The starting design is a 75-residue minibinder that rests its first and third helices against a DsrE/DsrF-like family protein from Eubacteriales.

Target sequence: MNVNVVFHIDESAKWELVLRNASHLIQMVDTPDSDIRIVANSEAVRELVPQSAGSALPMMQKLAEQGVHFAACNNSLNSFGIRPQELVPFAEVVPAGVLELALRQREGYAYLKP

Starting binder: NSEERRERRRKALRLVMAYRKKVVEKLETESVEDILRSFEEDFREFARERGISERVEEEAYEIVLNWILALYANQ

This is the structural model for those sequences.
């Protein structure tokens, strides 16, 4: 089954829910043609920094290794004073989270904001 | 197969981590502009020295490039 999904998270409290949904989805669509992405905006980018990350980081690492893409909005990084050196290595910086979201939806990705 | 794809992904992320450490060390003596200017050749050589496949290199390349571009934009 081929599914392209972009999850949008902009609240730190939502990470557990988003990761659980992404985990269920990746287990159901384990194919090379599916693309599962999580775009973090606003305060949610803080959880991609090991020193400020909560208990969700091990699950993020596991999902990243399974092929889930974690995008960090650079505008949000700047707003929170987060240097790129502070990011986990699996975080993929994008110039603007809203642009990433728009481009994926233009490509037919399902947009999910749990 | 999906396990082969996951292993390539793991290798790509390890390459990203290793090269980021090299960049952080280079920043002690080089500008972000100089690092970015030489990035493609330097990264390709870095991957070649480690026996990294072209597929793994390509995946890691974009992650590192965008990370360096963020360094440039945020300085």
């Amino acid at each position: 089954m081929n599914v392209n999904v972009v999850f949008h998270i902009d609240e730190s409290a939502k990470w557990e829910l988003v990761l659980r949904n992404a985990s269920h989805l990746i287990q159901m669509v384990d194919t090379p043609d599916s693309d599962i992405r999580i775009v973090a905006n606003s305060e949610a980018v803080r959880e991609l920094v090991p020193q400020s990350a909560g208990s969700a980081l091990p699950m993020m690492q596991k999902l990243a290794e399974q092929g889930v893409h974690f995008a960090a909005c650079n505008n949000s990084l700047n707003s929170f004073g987060i240097r790129p050196q502070e990011l986990v290595p699996f975080a993929e910086v994008v110039p603007a989270g809203v642009l990433e979201l728009a481009l994926r939806q233009r490509e037919g990705y399902a947009y999910l904001k749990p | 197969n999906s396990e082969e794809r996951r292993e390539r992904r793991r290798k790509a992320l390890r390459l990203v981590m290793a090269y980021r450490k090299k960049v952080v060390e280079k920043l002690e003596t080089e500008s972000v502009e100089d690092i970015l200017r030489s990035f493609e050749e330097d990264f390709r050589e870095f991957a070649r020295e480690r026996g990294i496949s072209e597929r793994v290199e390509e995946e890691a390349y974009e992650i590192v490039l965008n990370w360096i571009l963020a360094l440039y934009a945020n300085q």

Helix 1 lies across the target's Pro32, Ala64 to Val68 and the loop around Pro89. Helix 3 covers the target's Pro84 and Gln85 and reaches its Asn74 and Asn78. All structures and binding effects here are computed, with nothing measured experimentally. Each variant mutates the incumbent, the best binder so far.

## Variant 1

Problem: Binder Arg5 touches target Pro32, and binder Arg20 hydrogen-bonds to the target backbone at Gln85, Leu87 and Val88. True or false: Arg5 to Gly with Arg20 to Leu would favor binding?

Solution: False; predicted binding is far worse. No reliable pose emerges. Leucine cannot replace arginine's hydrogen bonds, though glycine may also loosen helix 1.

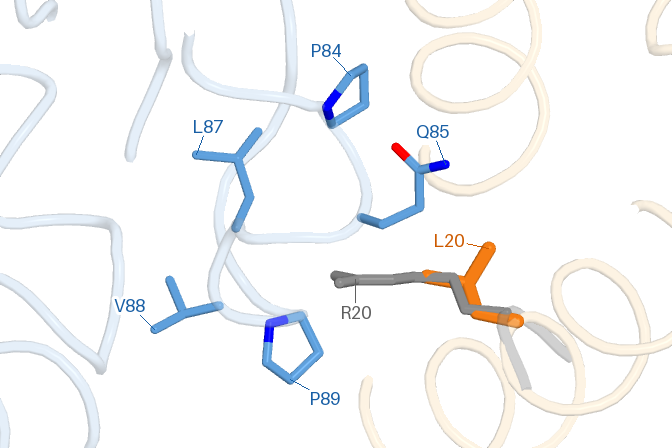
Arg20 to Leu, overlaid on the earlier pose near target Gln85, Leu87 and Val88, with the old side chain gray, the new orange and target residues blue. In every panel, a dashed line is a polar contact in that particular model; the description keeps to bonds found in a majority of the models.

## Variant 2

Problem: Trp67, on binder helix 3, lies against target Pro84 and Gln85 and hydrogen-bonds to the Pro84 backbone. Does Trp67 to Arg enhance binding?

Solution: No, it greatly reduces predicted binding. The binder's placement becomes uncertain. A flexible, charged chain is probably a poor substitute for a broad ring against proline.

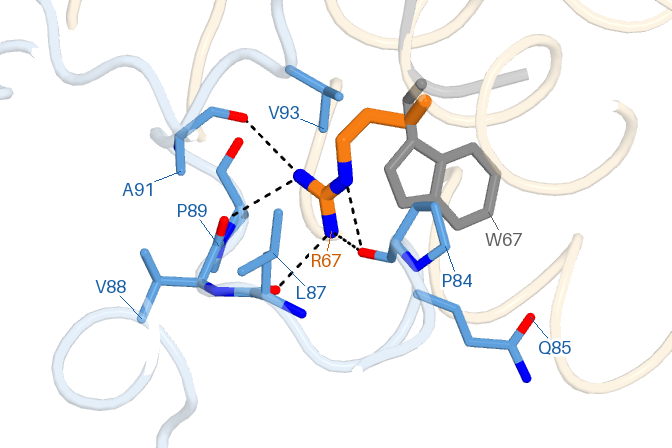
Trp67 to Arg beside target Pro84 and Gln85.

## Variant 3

Problem: Binder Arg20 holds the target's loop backbone, while binder Leu27 only grazes target Gln85. Is Arg20 to Gly with Leu27 to Glu likely to strengthen binding?

Solution: No, it is predicted to weaken it severely. There is no dependable pose to inspect. Losing arginine's hydrogen bonds is the likelier cause, but the mutations are not separated.

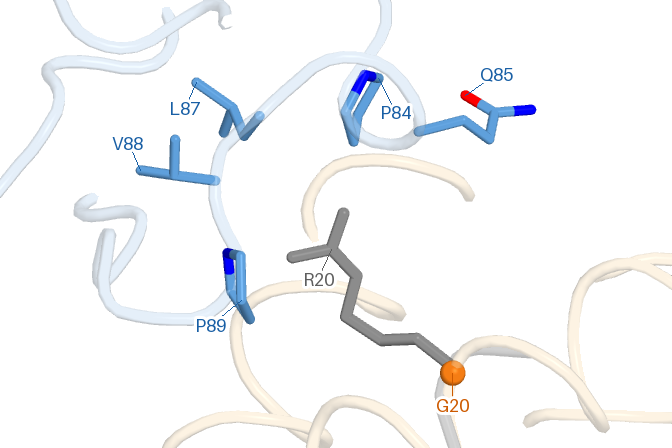
Arg20 to Gly, overlaid on the earlier pose near target Gln85, Leu87 and Val88.

## Variant 4

Problem: Binder Arg9 hydrogen-bonds to the target backbone at Ala64 and Val68 and forms a salt bridge with Glu92. Binder Ala70 nestles against target Pro84 and Val93. Does Arg9 to Met with Ala70 to Gln hurt or help?

Solution: It hurts predicted binding badly. No convincing complex forms. Methionine lacks arginine's charge and hydrogen-bond donors, and glutamine may crowd helix 3 against the target.

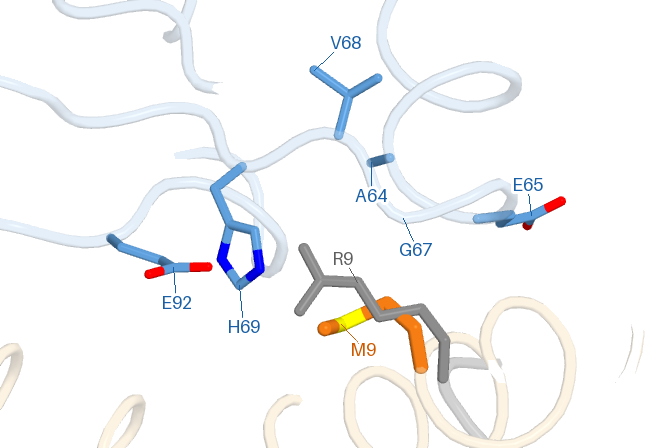
Arg9 to Met, overlaid on the earlier pose near target Ala64, Val68 and Glu92.

## Variant 5

Problem: Binder Arg9 and Arg10 both touch target Glu65, the latter through a salt bridge. Should Arg9 to Asn with Arg10 to Leu bind worse than the incumbent?

Solution: Yes, far worse in the prediction. Both new residues touch target Glu65, and Asn9 hydrogen-bonds to its backbone, but both salt bridges and the original backbone bonds of position 9 vanish. Binder Leu13, Val16 and Arg20 also lose contacts, suggesting that helix 1 shifts.

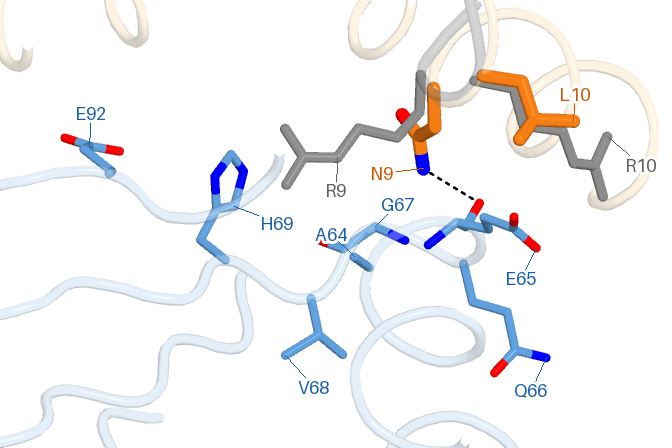
Arg9 to Asn and Arg10 to Leu near target Ala64, Glu65 and Glu92.

## Variant 6

Problem: Binder Arg20 and Trp67 both hydrogen-bond to the target backbone between Pro84 and Val88. Does Arg20 to Ile with Trp67 to Tyr leave the target more firmly bound?

Solution: No, much less firmly, as modelled. The pose is unresolved. Isoleucine's side chain cannot form hydrogen bonds, and tyrosine, though aromatic, may misplace its donor group.

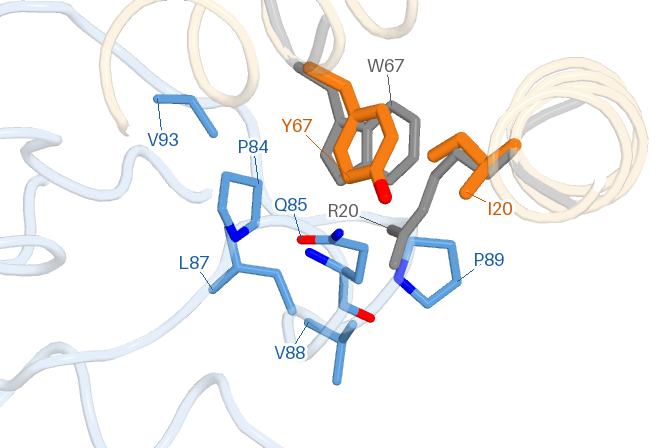
Trp67 to Tyr and Arg20 to Ile, overlaid on the earlier pose near target Pro84, Gln85 and Val88.

## Variant 7

Problem: Binder Arg9 links target Ala64, Val68 and Glu92. True or false: Arg9 to Gln alone would favor binding?

Solution: False; it strongly disfavors predicted binding. No trustworthy pose remains. This single mutation suggests that polarity is insufficient here without arginine's reach and charged tip.

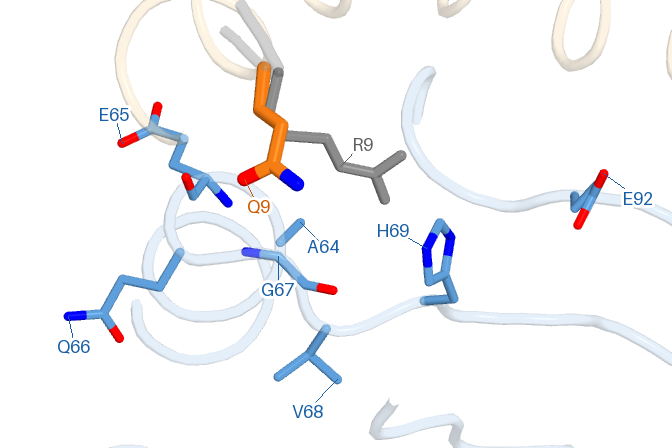
Arg9 to Gln near target Ala64, Val68 and Glu92.

## Variant 8

Problem: Binder Ala70 sets its methyl group against target Pro84 and Val93. Does Ala70 to Met enhance binding?

Solution: No, computed binding falls sharply. The binder cannot be placed with confidence. Although the patch is hydrophobic, it probably has too little room for methionine.

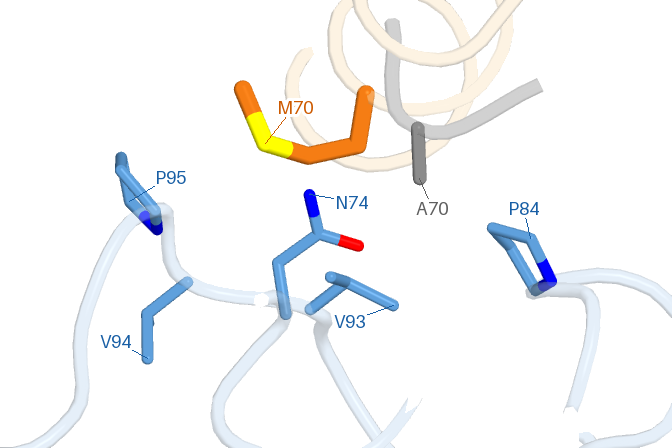
Ala70 to Met near target Asn74, Pro84 and Val93.

## Variant 9

Problem: Leu13, on binder helix 1, rests on target Ala64 and Phe90. Is Leu13 to Thr likely to strengthen binding?

Solution: No, a large loss is predicted. No clear docking position emerges. Shorter, polar threonine probably covers this greasy patch poorly, and it is less suited to a helix.

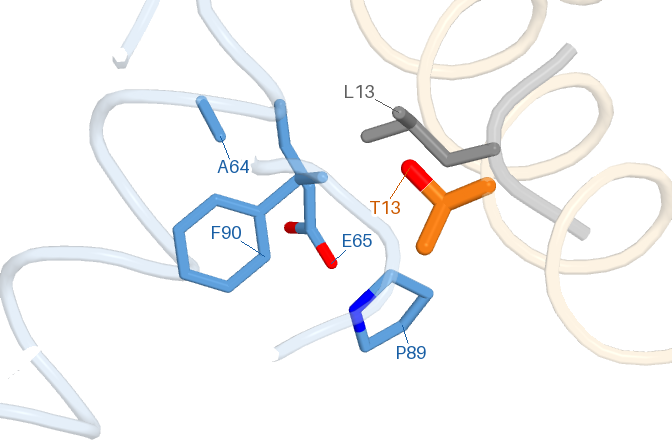
Leu13 to Thr near target Ala64 and Phe90.

## Variant 10

Problem: Binder Arg5 touches target Pro32, while binder Arg9 bonds to the target's backbone and Glu92. Does Arg5 to Phe with Arg9 to Leu hurt or help?

Solution: It hurts modelled binding greatly. Phe5 spreads over target Thr31, Pro32 and Gly67, but Leu9 makes only glancing contact. Target Glu92 gains a hydrogen bond from binder Asn66 and loses touch with binder Ile63. The added contacts apparently cannot replace the Arg9 network.

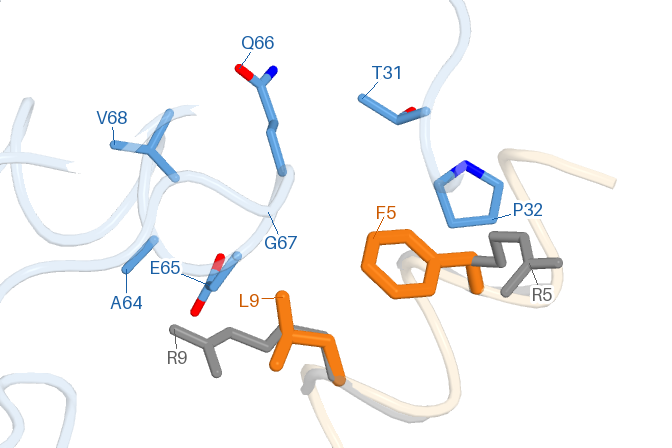
Arg9 to Leu and Arg5 to Phe near target Pro32, Ala64 and Gly67.

## Variant 11

Problem: Binder Ser2 has no steady target contact, and binder Ala73 just brushes target Asn74. Should Ser2 to Phe with Ala73 to Asp bind worse than the incumbent?

Solution: No, it is predicted to bind better, and both mutations carry forward. Phe2 covers target Asp30, Thr31 and Pro32, while Asp73 hydrogen-bonds to target Asn74 and Asn78. Binder Arg5 gains a bond to the target's Pro32 backbone, and binder Asn74 trades its bond to target Asn74 for contact with Pro84. Either mutation may help by extending an edge of the interface.

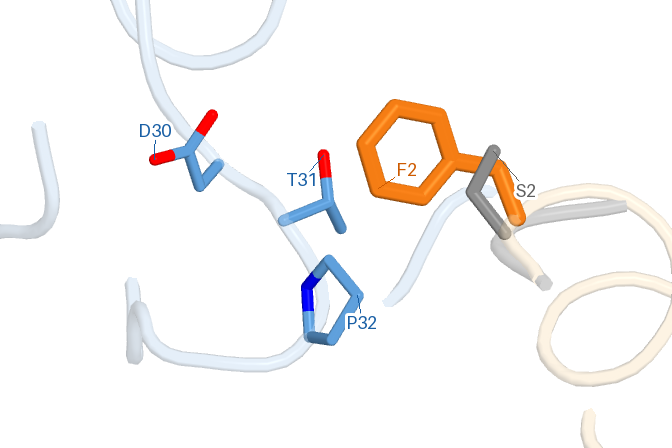
Ser2 to Phe beside target Asp30, Thr31 and Pro32.

## Variant 12

Problem: Binder Arg6 leans on target Gln66, and binder Ala70 on target Pro84 and Val93. Does Arg6 to Val with Ala70 to Gly hold the target more firmly?

Solution: No, less firmly by prediction. Val6 touches target Glu65 and Gln66, but Gly70 scarcely reaches the target. Binder Arg5 and Arg9 each lose a bond to the target backbone, although binder Phe2 and Arg10 gain contacts. Removing alanine's methyl plausibly leaves a gap and softens helix 3.

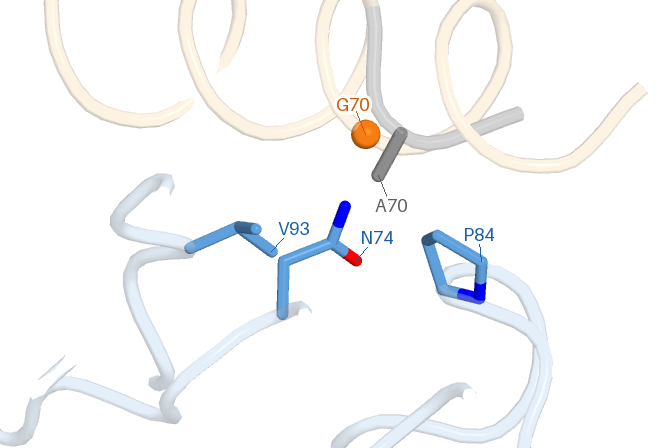
Ala70 to Gly near target Asn74, Pro84 and Val93.

## Variant 13

Problem: Met17, on binder helix 1, contacts target Pro89. True or false: Met17 to Ala would favor binding?

Solution: True; predicted binding improves, and this becomes the incumbent. Ala17 still touches target Pro89, so the contacts do not explain the gain. Alanine's small size and preference for helices may contribute.

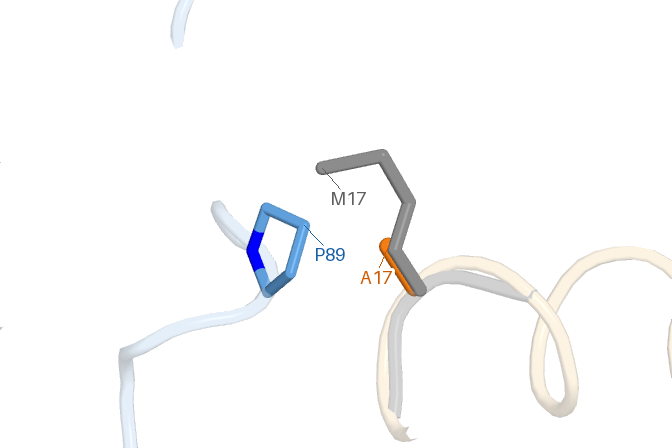
Met17 to Ala beside target Pro89.

## Variant 14

Problem: Binder Arg5 now hydrogen-bonds to the target's Thr31 backbone and touches Pro32. Binder Leu71 meets target Pro84 and Gln85. Does Arg5 to Lys with Leu71 to Ile enhance binding?

Solution: Yes, it enhances computed binding, and both mutations are kept. Lys5 touches target Pro32 and bonds to its backbone, Ile71 keeps leucine's partners, and binder Asp73 loses its bond to target Asn78. These small shifts do not clearly explain the gain.

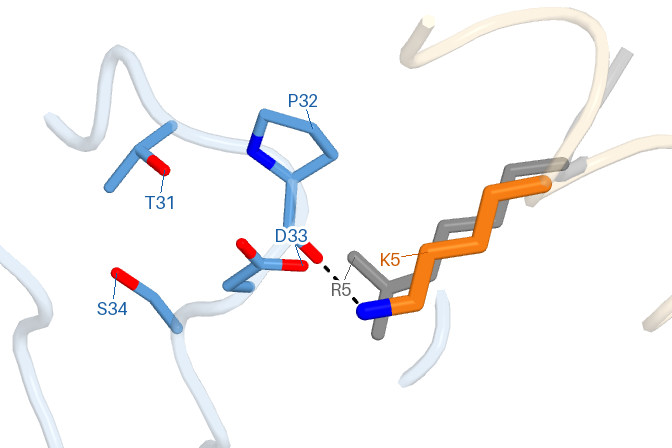
Arg5 to Lys near target Thr31 and Pro32.

## Variant 15

Problem: Binder Arg9 bonds to target Ala64, Val68 and Glu92, and binder Arg20 to target Gln85, Leu87 and Val88. Is Arg9 to Lys with Arg20 to Lys likely to strengthen binding?

Solution: No, binding is expected to be far weaker. Lys9 only skims the target, and Lys20 bonds instead to the target backbone at Pro89 and Ala91. Binder Val16 leaves target Pro89 as binder Val24 meets target Gln85. Charge alone seems insufficient, probably because arginine's forked tip spans backbone oxygens that lysine cannot.

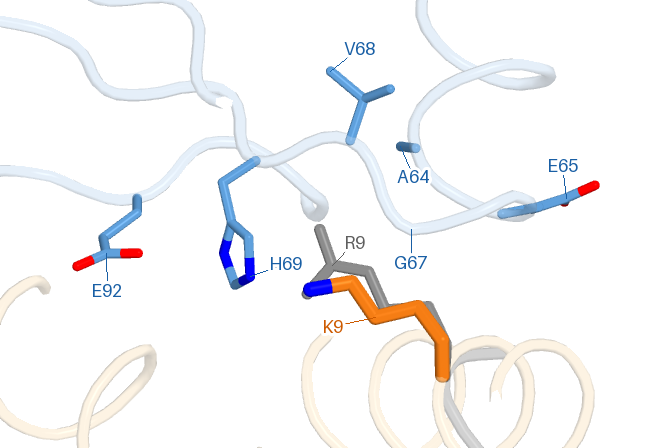
Arg9 to Lys near target Ala64, Val68 and Glu92.

## Variant 16

Problem: Binder Ala70 and Ile71 share target Pro84, also touching its Val93 and Gln85 respectively. Does Ala70 to Met with Ile71 to Val hurt or help?

Solution: It hurts predicted binding severely. Met70 contacts target Asn74, Pro84 and Val93, while Val71 retains only Gln85. Binder Arg9 loses its bonds to target Val68 and Glu92, and binder Ile63 also leaves Glu92. Methionine may wedge the proteins apart, consistent with its result alone.

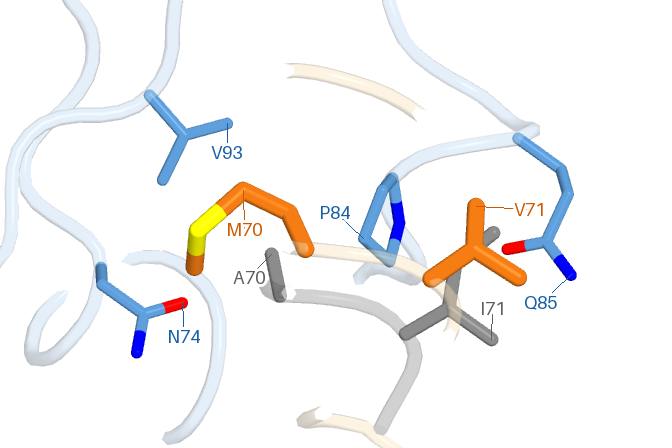
Ala70 to Met and Ile71 to Val near target Pro84, Gln85 and Val93.

## The resulting design

The best design is variant 14, carrying Ser2 to Phe, Arg5 to Lys, Met17 to Ala, Leu71 to Ile and Ala73 to Asp. It has a confidently modelled interface and is predicted to bind far better than the start.

Final binder: NFEEKRERRRKALRLVAAYRKKVVEKLETESVEDILRSFEEDFREFARERGISERVEEEAYEIVLNWILAIYDNQ

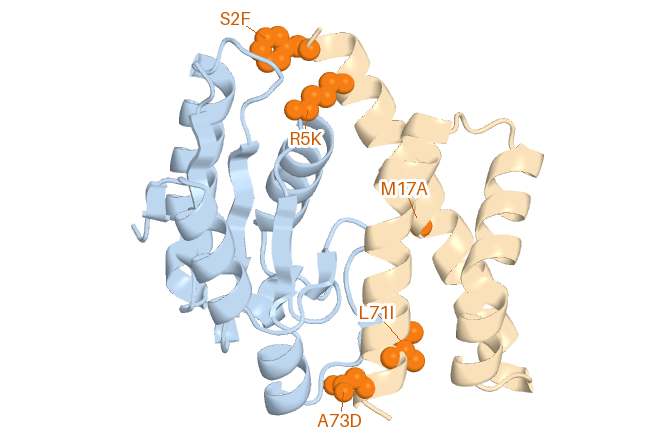
The final complex, with the target pale blue, the binder pale orange and side chains that differ from the start as orange spheres.

The predictions favor arginine at binder positions 9 and 20 to grip exposed target backbone, with Arg9 also pairing with target Glu92. The case for Arg20 is less direct, since it is never mutated alone. They also favor hydrophobic Leu13 against target Phe90, aromatic Trp67 over target Pro84, and small Ala70 against target Pro84 and Val93.

Around that core, the predictions favor alanine at binder position 17 and two pairs whose members are not tested separately. Phe2 with Asp73 gives the target's Pro32 loop a ring and its Asn74 a hydrogen-bond acceptor, while Lys5 with Ile71 preserves the original chemistry in different shapes. They disfavor replacing the two central arginines, even with lysines, putting threonine at 13 or arginine at 67, and making position 70 bulkier or, less certainly, reducing it to glycine.